# Antibody edits against the penicillinase repressor

The target is the penicillinase repressor from Aquisalinus.

Target sequence: MSHDLKPSNTELVVLKVLWKQGALPMRALHEACFAQLNWSLSSSRTTVQRMVDKGLLAMERKDGVAHYIPAVEKTRTLANLTRDFLSRVMELDRPVSMSTFTGSQLLDDDELERVRKLLEEDSEP

Starting antibody (heavy chain H: and light chain L:, each numbered sequentially; target residues have no prefix): VH: QVQLQESGGDLVKPGGSLRLSCAASGFTFSKYYMNWVRQAPGKGLEWLSSINSDSNDINYADSVKGRFTISRDNAKNSLYLQMNSLRAEDTAVYYCARLVFEFVDPDDEDYWGQGTLVTVSS VL: QSALTQPPSASGSPGQSVTISCTGTSSDVGNSYEVSWYQQHPGKAPKLMIYEDSKRPSGVPDRFSGSKSGNTASLTVSGLQAEDEADYFCSSQLIGYRMVFGGGTKLTVL

All structures and binding effects here are computed predictions, not measurements.

## H:F101Y and L:G96N

H:F101 in CDR-H3 rests against V65, while L:G96 in CDR-L3 has no lasting contact. What do tyrosine and asparagine do?

Prediction: The pair is predicted to improve binding and becomes the template, the design that receives further edits. Tyrosine keeps the V65 contact, and asparagine stays uninvolved. L:N31 gains a hydrogen bond to the N38 backbone while H:V104 leaves R61, so the contacts offer no clear explanation.

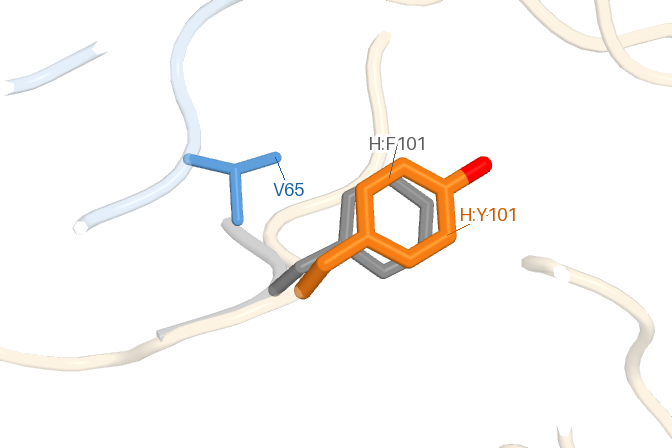
H:F101Y beside V65, with the old side chain gray, the new one orange and target residues blue. Here and below, any dashes link polar atoms that lie close in one sampled model; the description keeps to bonds found in a majority of the models.

## L:S32D and L:Y33F

In CDR-L1, L:S32 hydrogen-bonds with R27 and H30, and L:Y33 lies against R27. How do aspartate and phenylalanine fare?

Prediction: This variant is predicted to be damaging, and the template stands. The same contacts persist, leaving the loss unexplained, though partly burying a new charge could be costly.

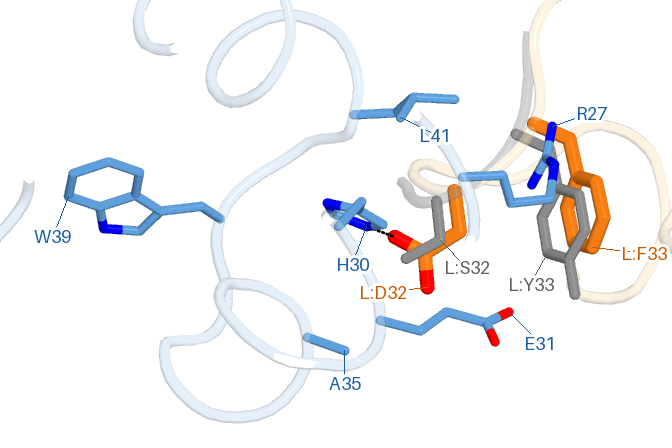
L:S32D and L:Y33F with R27, H30 and E31.

## H:Y32S and H:Y33S

In CDR-H1, H:Y32 touches G64, while H:Y33 covers D63 and V65 and shares a backbone hydrogen bond with D63. What happens when both become serine?

Prediction: Binding is predicted to be impaired, so both tyrosines stay. H:S32 loses contact, H:S33 only grazes D63, and hydrogen bonds from H:K31 to G64 and H:N52 to D63 disappear. The small side chains probably leave this target loop poorly supported.

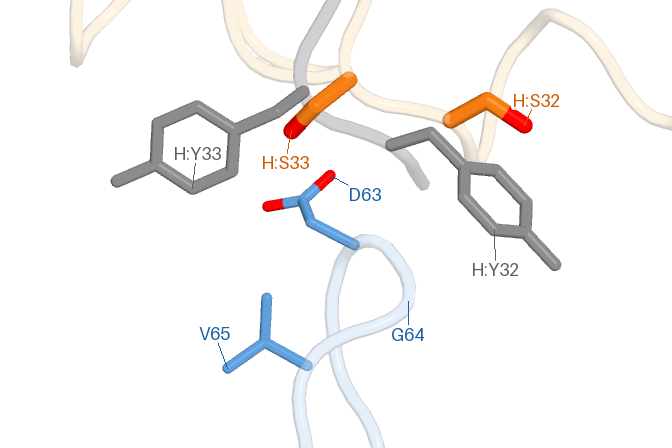
H:Y32S and H:Y33S with D63, G64 and V65.

## L:E34R and L:Q93M

L:E34 in CDR-L1 touches L41 and forms a salt bridge with R45. L:Q93 in CDR-L3 has a backbone hydrogen bond with R27. What follows from arginine and methionine?

Prediction: The edits are predicted to be severely damaging and are dropped. No reliable binding arrangement emerges. Repulsion between the new arginine and R45 is plausible, although methionine may contribute.

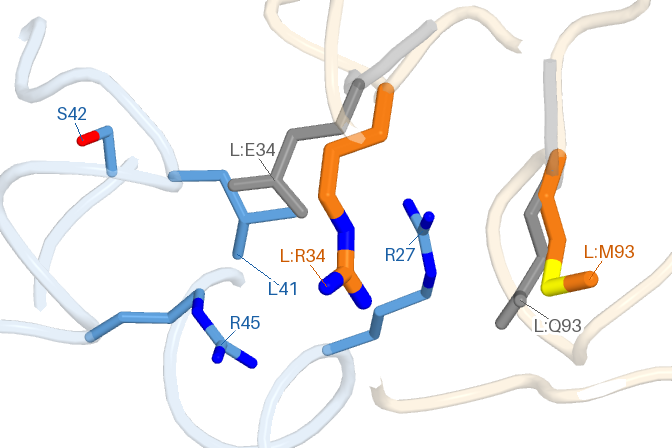
L:E34R and L:Q93M with R27, L41 and R45.

## L:Y33P and L:E34V

L:Y33 meets R27, and L:E34 meets L41 and R45. What is the effect of proline and valine?

Prediction: They are predicted to impair binding, leaving the template unchanged. Proline loses contact, and valine touches R27 and L41 but cannot form the salt bridge. L:S32 loses its hydrogen bonds, and positive L:K55 ends up near R45. Lost charge pairing and a distorted loop may both matter.

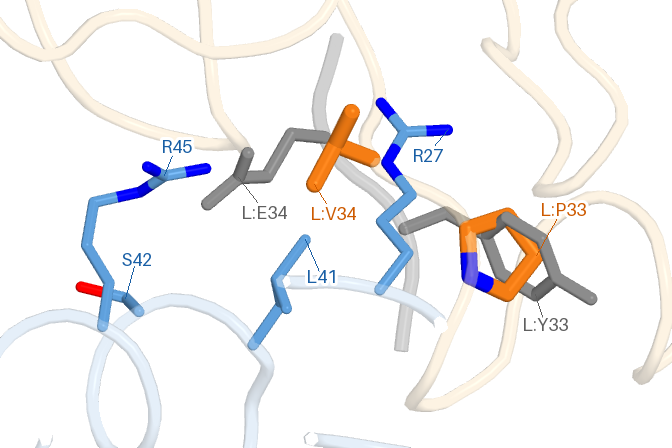
L:Y33P and L:E34V with R27, L41 and R45.

## H:Y33R and L:I95L

H:Y33 contacts D63 and V65, and L:I95 in CDR-L3 touches R27. How do arginine and leucine compare?

Prediction: Together they are predicted to be advantageous, and both enter the template. Arginine keeps only the backbone bond to D63, and H:N52 loses its hydrogen bond there. Leucine reaches E31 as well as R27, while H:E102 trades A66 for packing against R45 and Y68. Better fit at these sites may outweigh the losses.

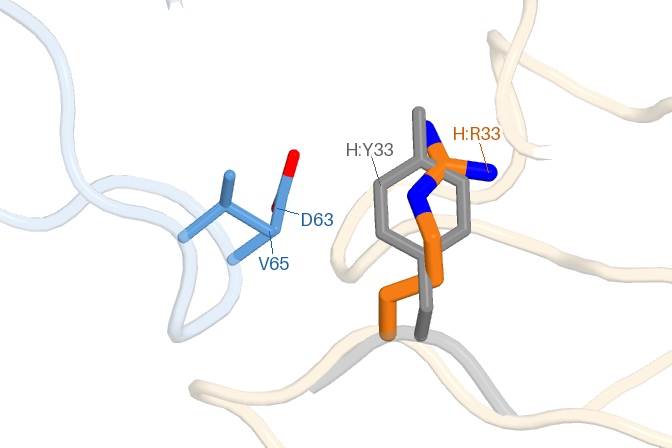
H:Y33R with D63 and V65.

## H:E102D and L:N31G

H:E102 in CDR-H3 touches M26, forms a salt bridge with R45 and hydrogen-bonds to Y68. L:N31 in CDR-L1 touches S40 and bonds to the backbone of N38, W39 and L41. What comes of shrinking both?

Prediction: The variant is predicted to be damaging and is set aside. Aspartate retains only the salt bridge, and glycine loses the asparagine's contacts. Reach therefore seems to matter alongside charge.

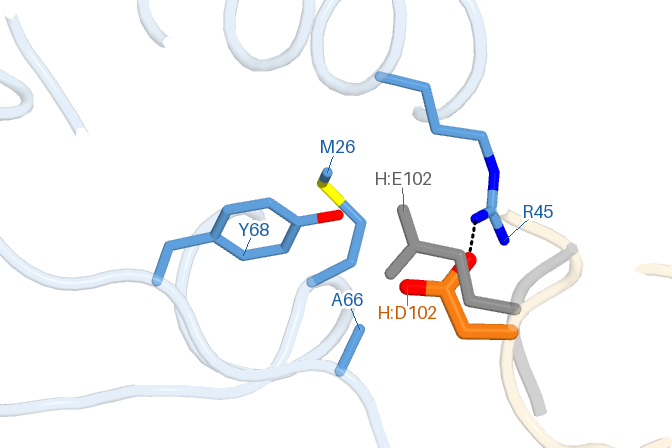
H:E102D with M26, R45 and Y68.

## L:S32T and L:E52Q

L:S32 bonds with R27 and H30, and L:E52 in CDR-L2 forms a salt bridge with R45. What do these conservative swaps do?

Prediction: Impaired binding is predicted, so neither is kept. Threonine holds R27 but touches H30 without a hydrogen bond. Glutamine stays against R45 but lacks the charge for a salt bridge, and H:E102 loses Y68. Weaker polar pairing is the likely cost.

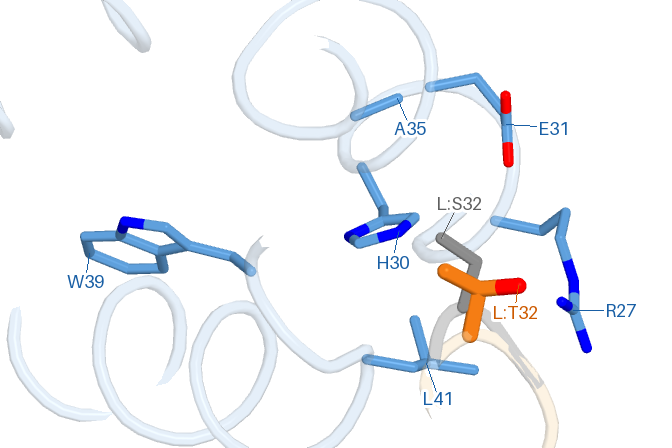
L:S32T with R27, H30 and E31.

## H:D107N and L:N31G

H:D107 in CDR-H3 has no persistent target contact, whereas L:N31 engages the stretch from N38 to L41. How does this pairing fare?

Prediction: It is predicted to impair binding, and the template remains. Neither new residue engages the target, and L:S32 loses its bond to H30. Both variants containing L:N31G fall behind, suggesting that the asparagine anchors CDR-L1, though neither isolates it.

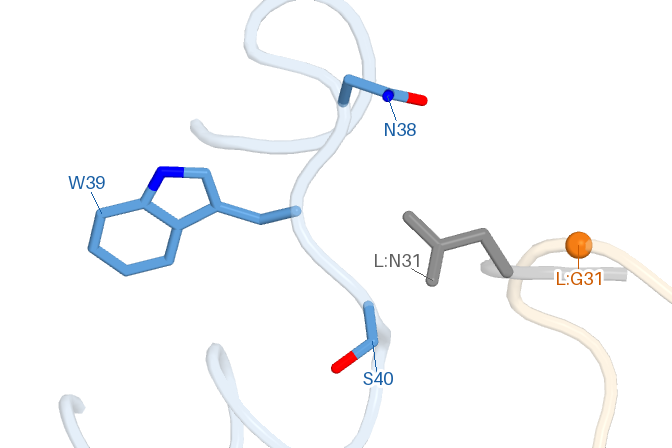
L:N31G with N38, W39 and S40.

## L:S32D and L:Y33W

L:S32 bonds with R27 and H30, beside L:Y33 on R27. What happens with aspartate and tryptophan?

Prediction: These edits are predicted to be damaging and are discarded. The antibody settles differently, with aspartate moving to S40 and the L41 backbone and tryptophan losing contact. The larger ring may fit poorly, but aspartate could share the blame.

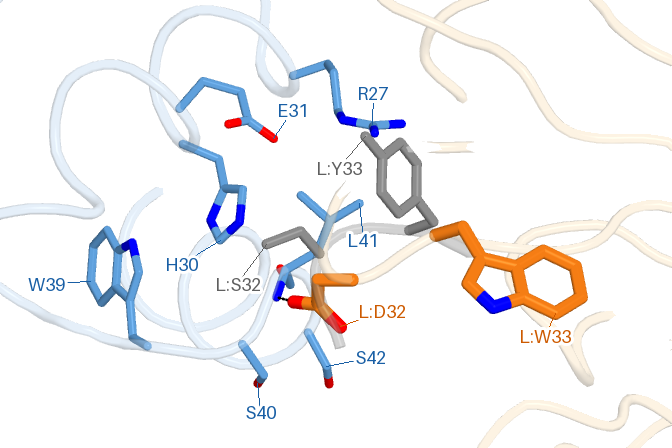
L:S32D and L:Y33W with R27, H30, S40 and L41.

## H:V104D and L:L95Y

H:V104 in CDR-H3 now touches A66, and L:L95 lies against R27 and E31. What do the more polar replacements bring?

Prediction: Binding is predicted to be greatly impaired, so the template holds. Aspartate touches M59 and forms a salt bridge with R61, and tyrosine adds a hydrogen bond to E31. H:E102 loses packing against R45 and Y68, but the contacts hardly explain so large a drop. The new polar bonds may not repay the cost of shedding water.

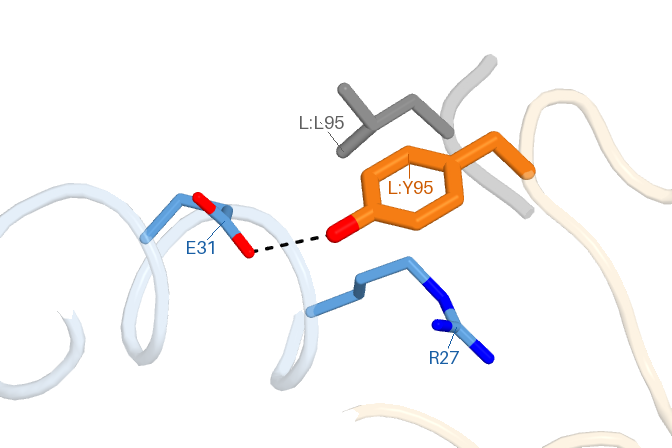
L:L95Y with R27 and E31.

## L:S32H and L:P57L

L:S32 bonds with R27 and H30, while L:P57 in CDR-L2 makes no regular contact. What do histidine and leucine change?

Prediction: The pair is predicted to be advantageous and forms the new template. Histidine preserves both bonds, nestles against H30, A35 and N38, and adds a hydrogen bond to the W39 backbone. Its polar ring probably fills space that serine leaves open. Leucine remains out of contact, though an indirect contribution is possible.

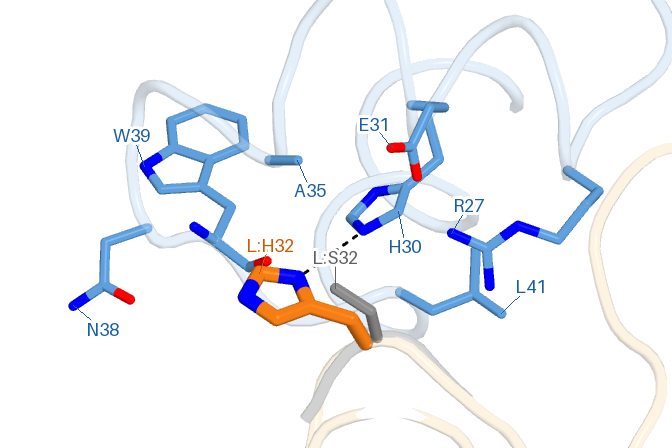
L:S32H with R27, H30, A35, N38 and W39.

## H:V104Q and L:H32D

H:V104 now only brushes M59, R61, A66 and Y68. L:H32 engages R27, H30, A35, N38 and W39. How do glutamine and aspartate perform?

Prediction: This variant is predicted to be highly damaging and is not carried forward. Glutamine remains peripheral, and aspartate keeps only the bonds with R27 and H30. H:E102 also loses Y68, and H:D105 loses its salt bridge with R61. Removing the ring probably accounts for part of the decline.

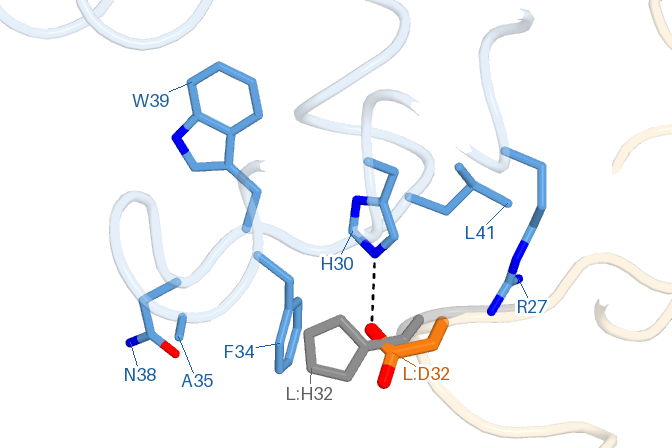
L:H32D with R27, H30, A35, N38 and W39.

## H:Y32N and L:Y97R

H:Y32 rests against G64, and L:Y97 in CDR-L3 against V65. What results from asparagine and arginine?

Prediction: The edits are predicted to impair binding severely, and the template is retained. The model finds no dependable placement for the antibody. The G64–V65 patch may need aromatic cover, but the two effects cannot be separated.

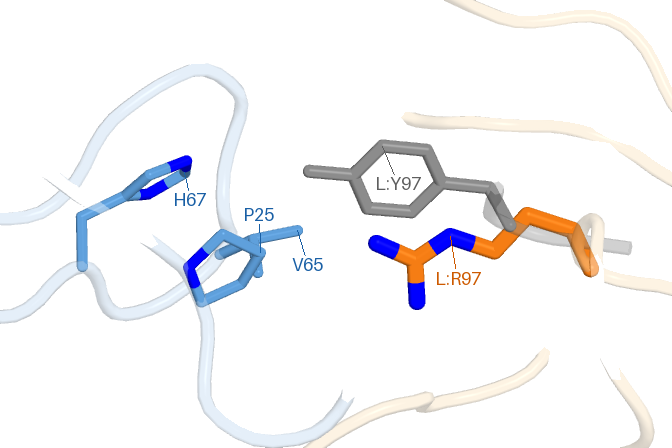
L:Y97R with P25, V65 and H67.

## What the target wants

The best design carries H:Y33R, H:F101Y, L:S32H, L:P57L, L:I95L and L:G96N. It is predicted to bind far better than the starting antibody, with moderate confidence in the modelled interface.

Final sequence: VH: QVQLQESGGDLVKPGGSLRLSCAASGFTFSKYRMNWVRQAPGKGLEWLSSINSDSNDINYADSVKGRFTISRDNAKNSLYLQMNSLRAEDTAVYYCARLVYEFVDPDDEDYWGQGTLVTVSS VL: QSALTQPPSASGSPGQSVTISCTGTSSDVGNHYEVSWYQQHPGKAPKLMIYEDSKRLSGVPDRFSGSKSGNTASLTVSGLQAEDEADYFCSSQLLNYRMVFGGGTKLTVL

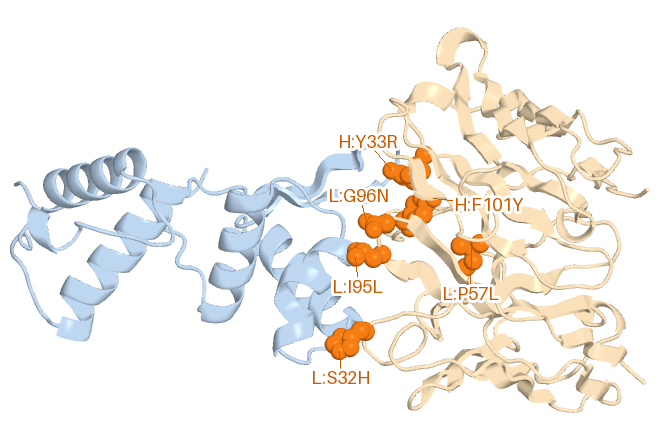
The final complex, with the target pale blue, the antibody pale orange and side chains that differ from the start as orange spheres.

The predictions favor acids facing the target's R45 and R61. L:E34, L:E52 and H:E102 pair with R45, with H:E102 long enough to reach Y68 too, while H:D105 and H:D108 pair with R61. Around G64 and V65, they favor aromatic rings at H:Y32, H:Y101 and L:Y97, with H:R33 and H:S53 bonding to neighboring D63.

From R27 to L41, the favored residues are L:N31 for backbone bonding, L:H32 for a polar ring, and L:Y33 and L:L95 for packing against R27.

Since the edits come in pairs, individual preferences remain inferences. The predictions discourage removing or reversing the negative charges facing R45, shrinking L:N31 or H:Y32, placing aspartate at L:32, and making H:V104 polar, even when that adds a salt bridge.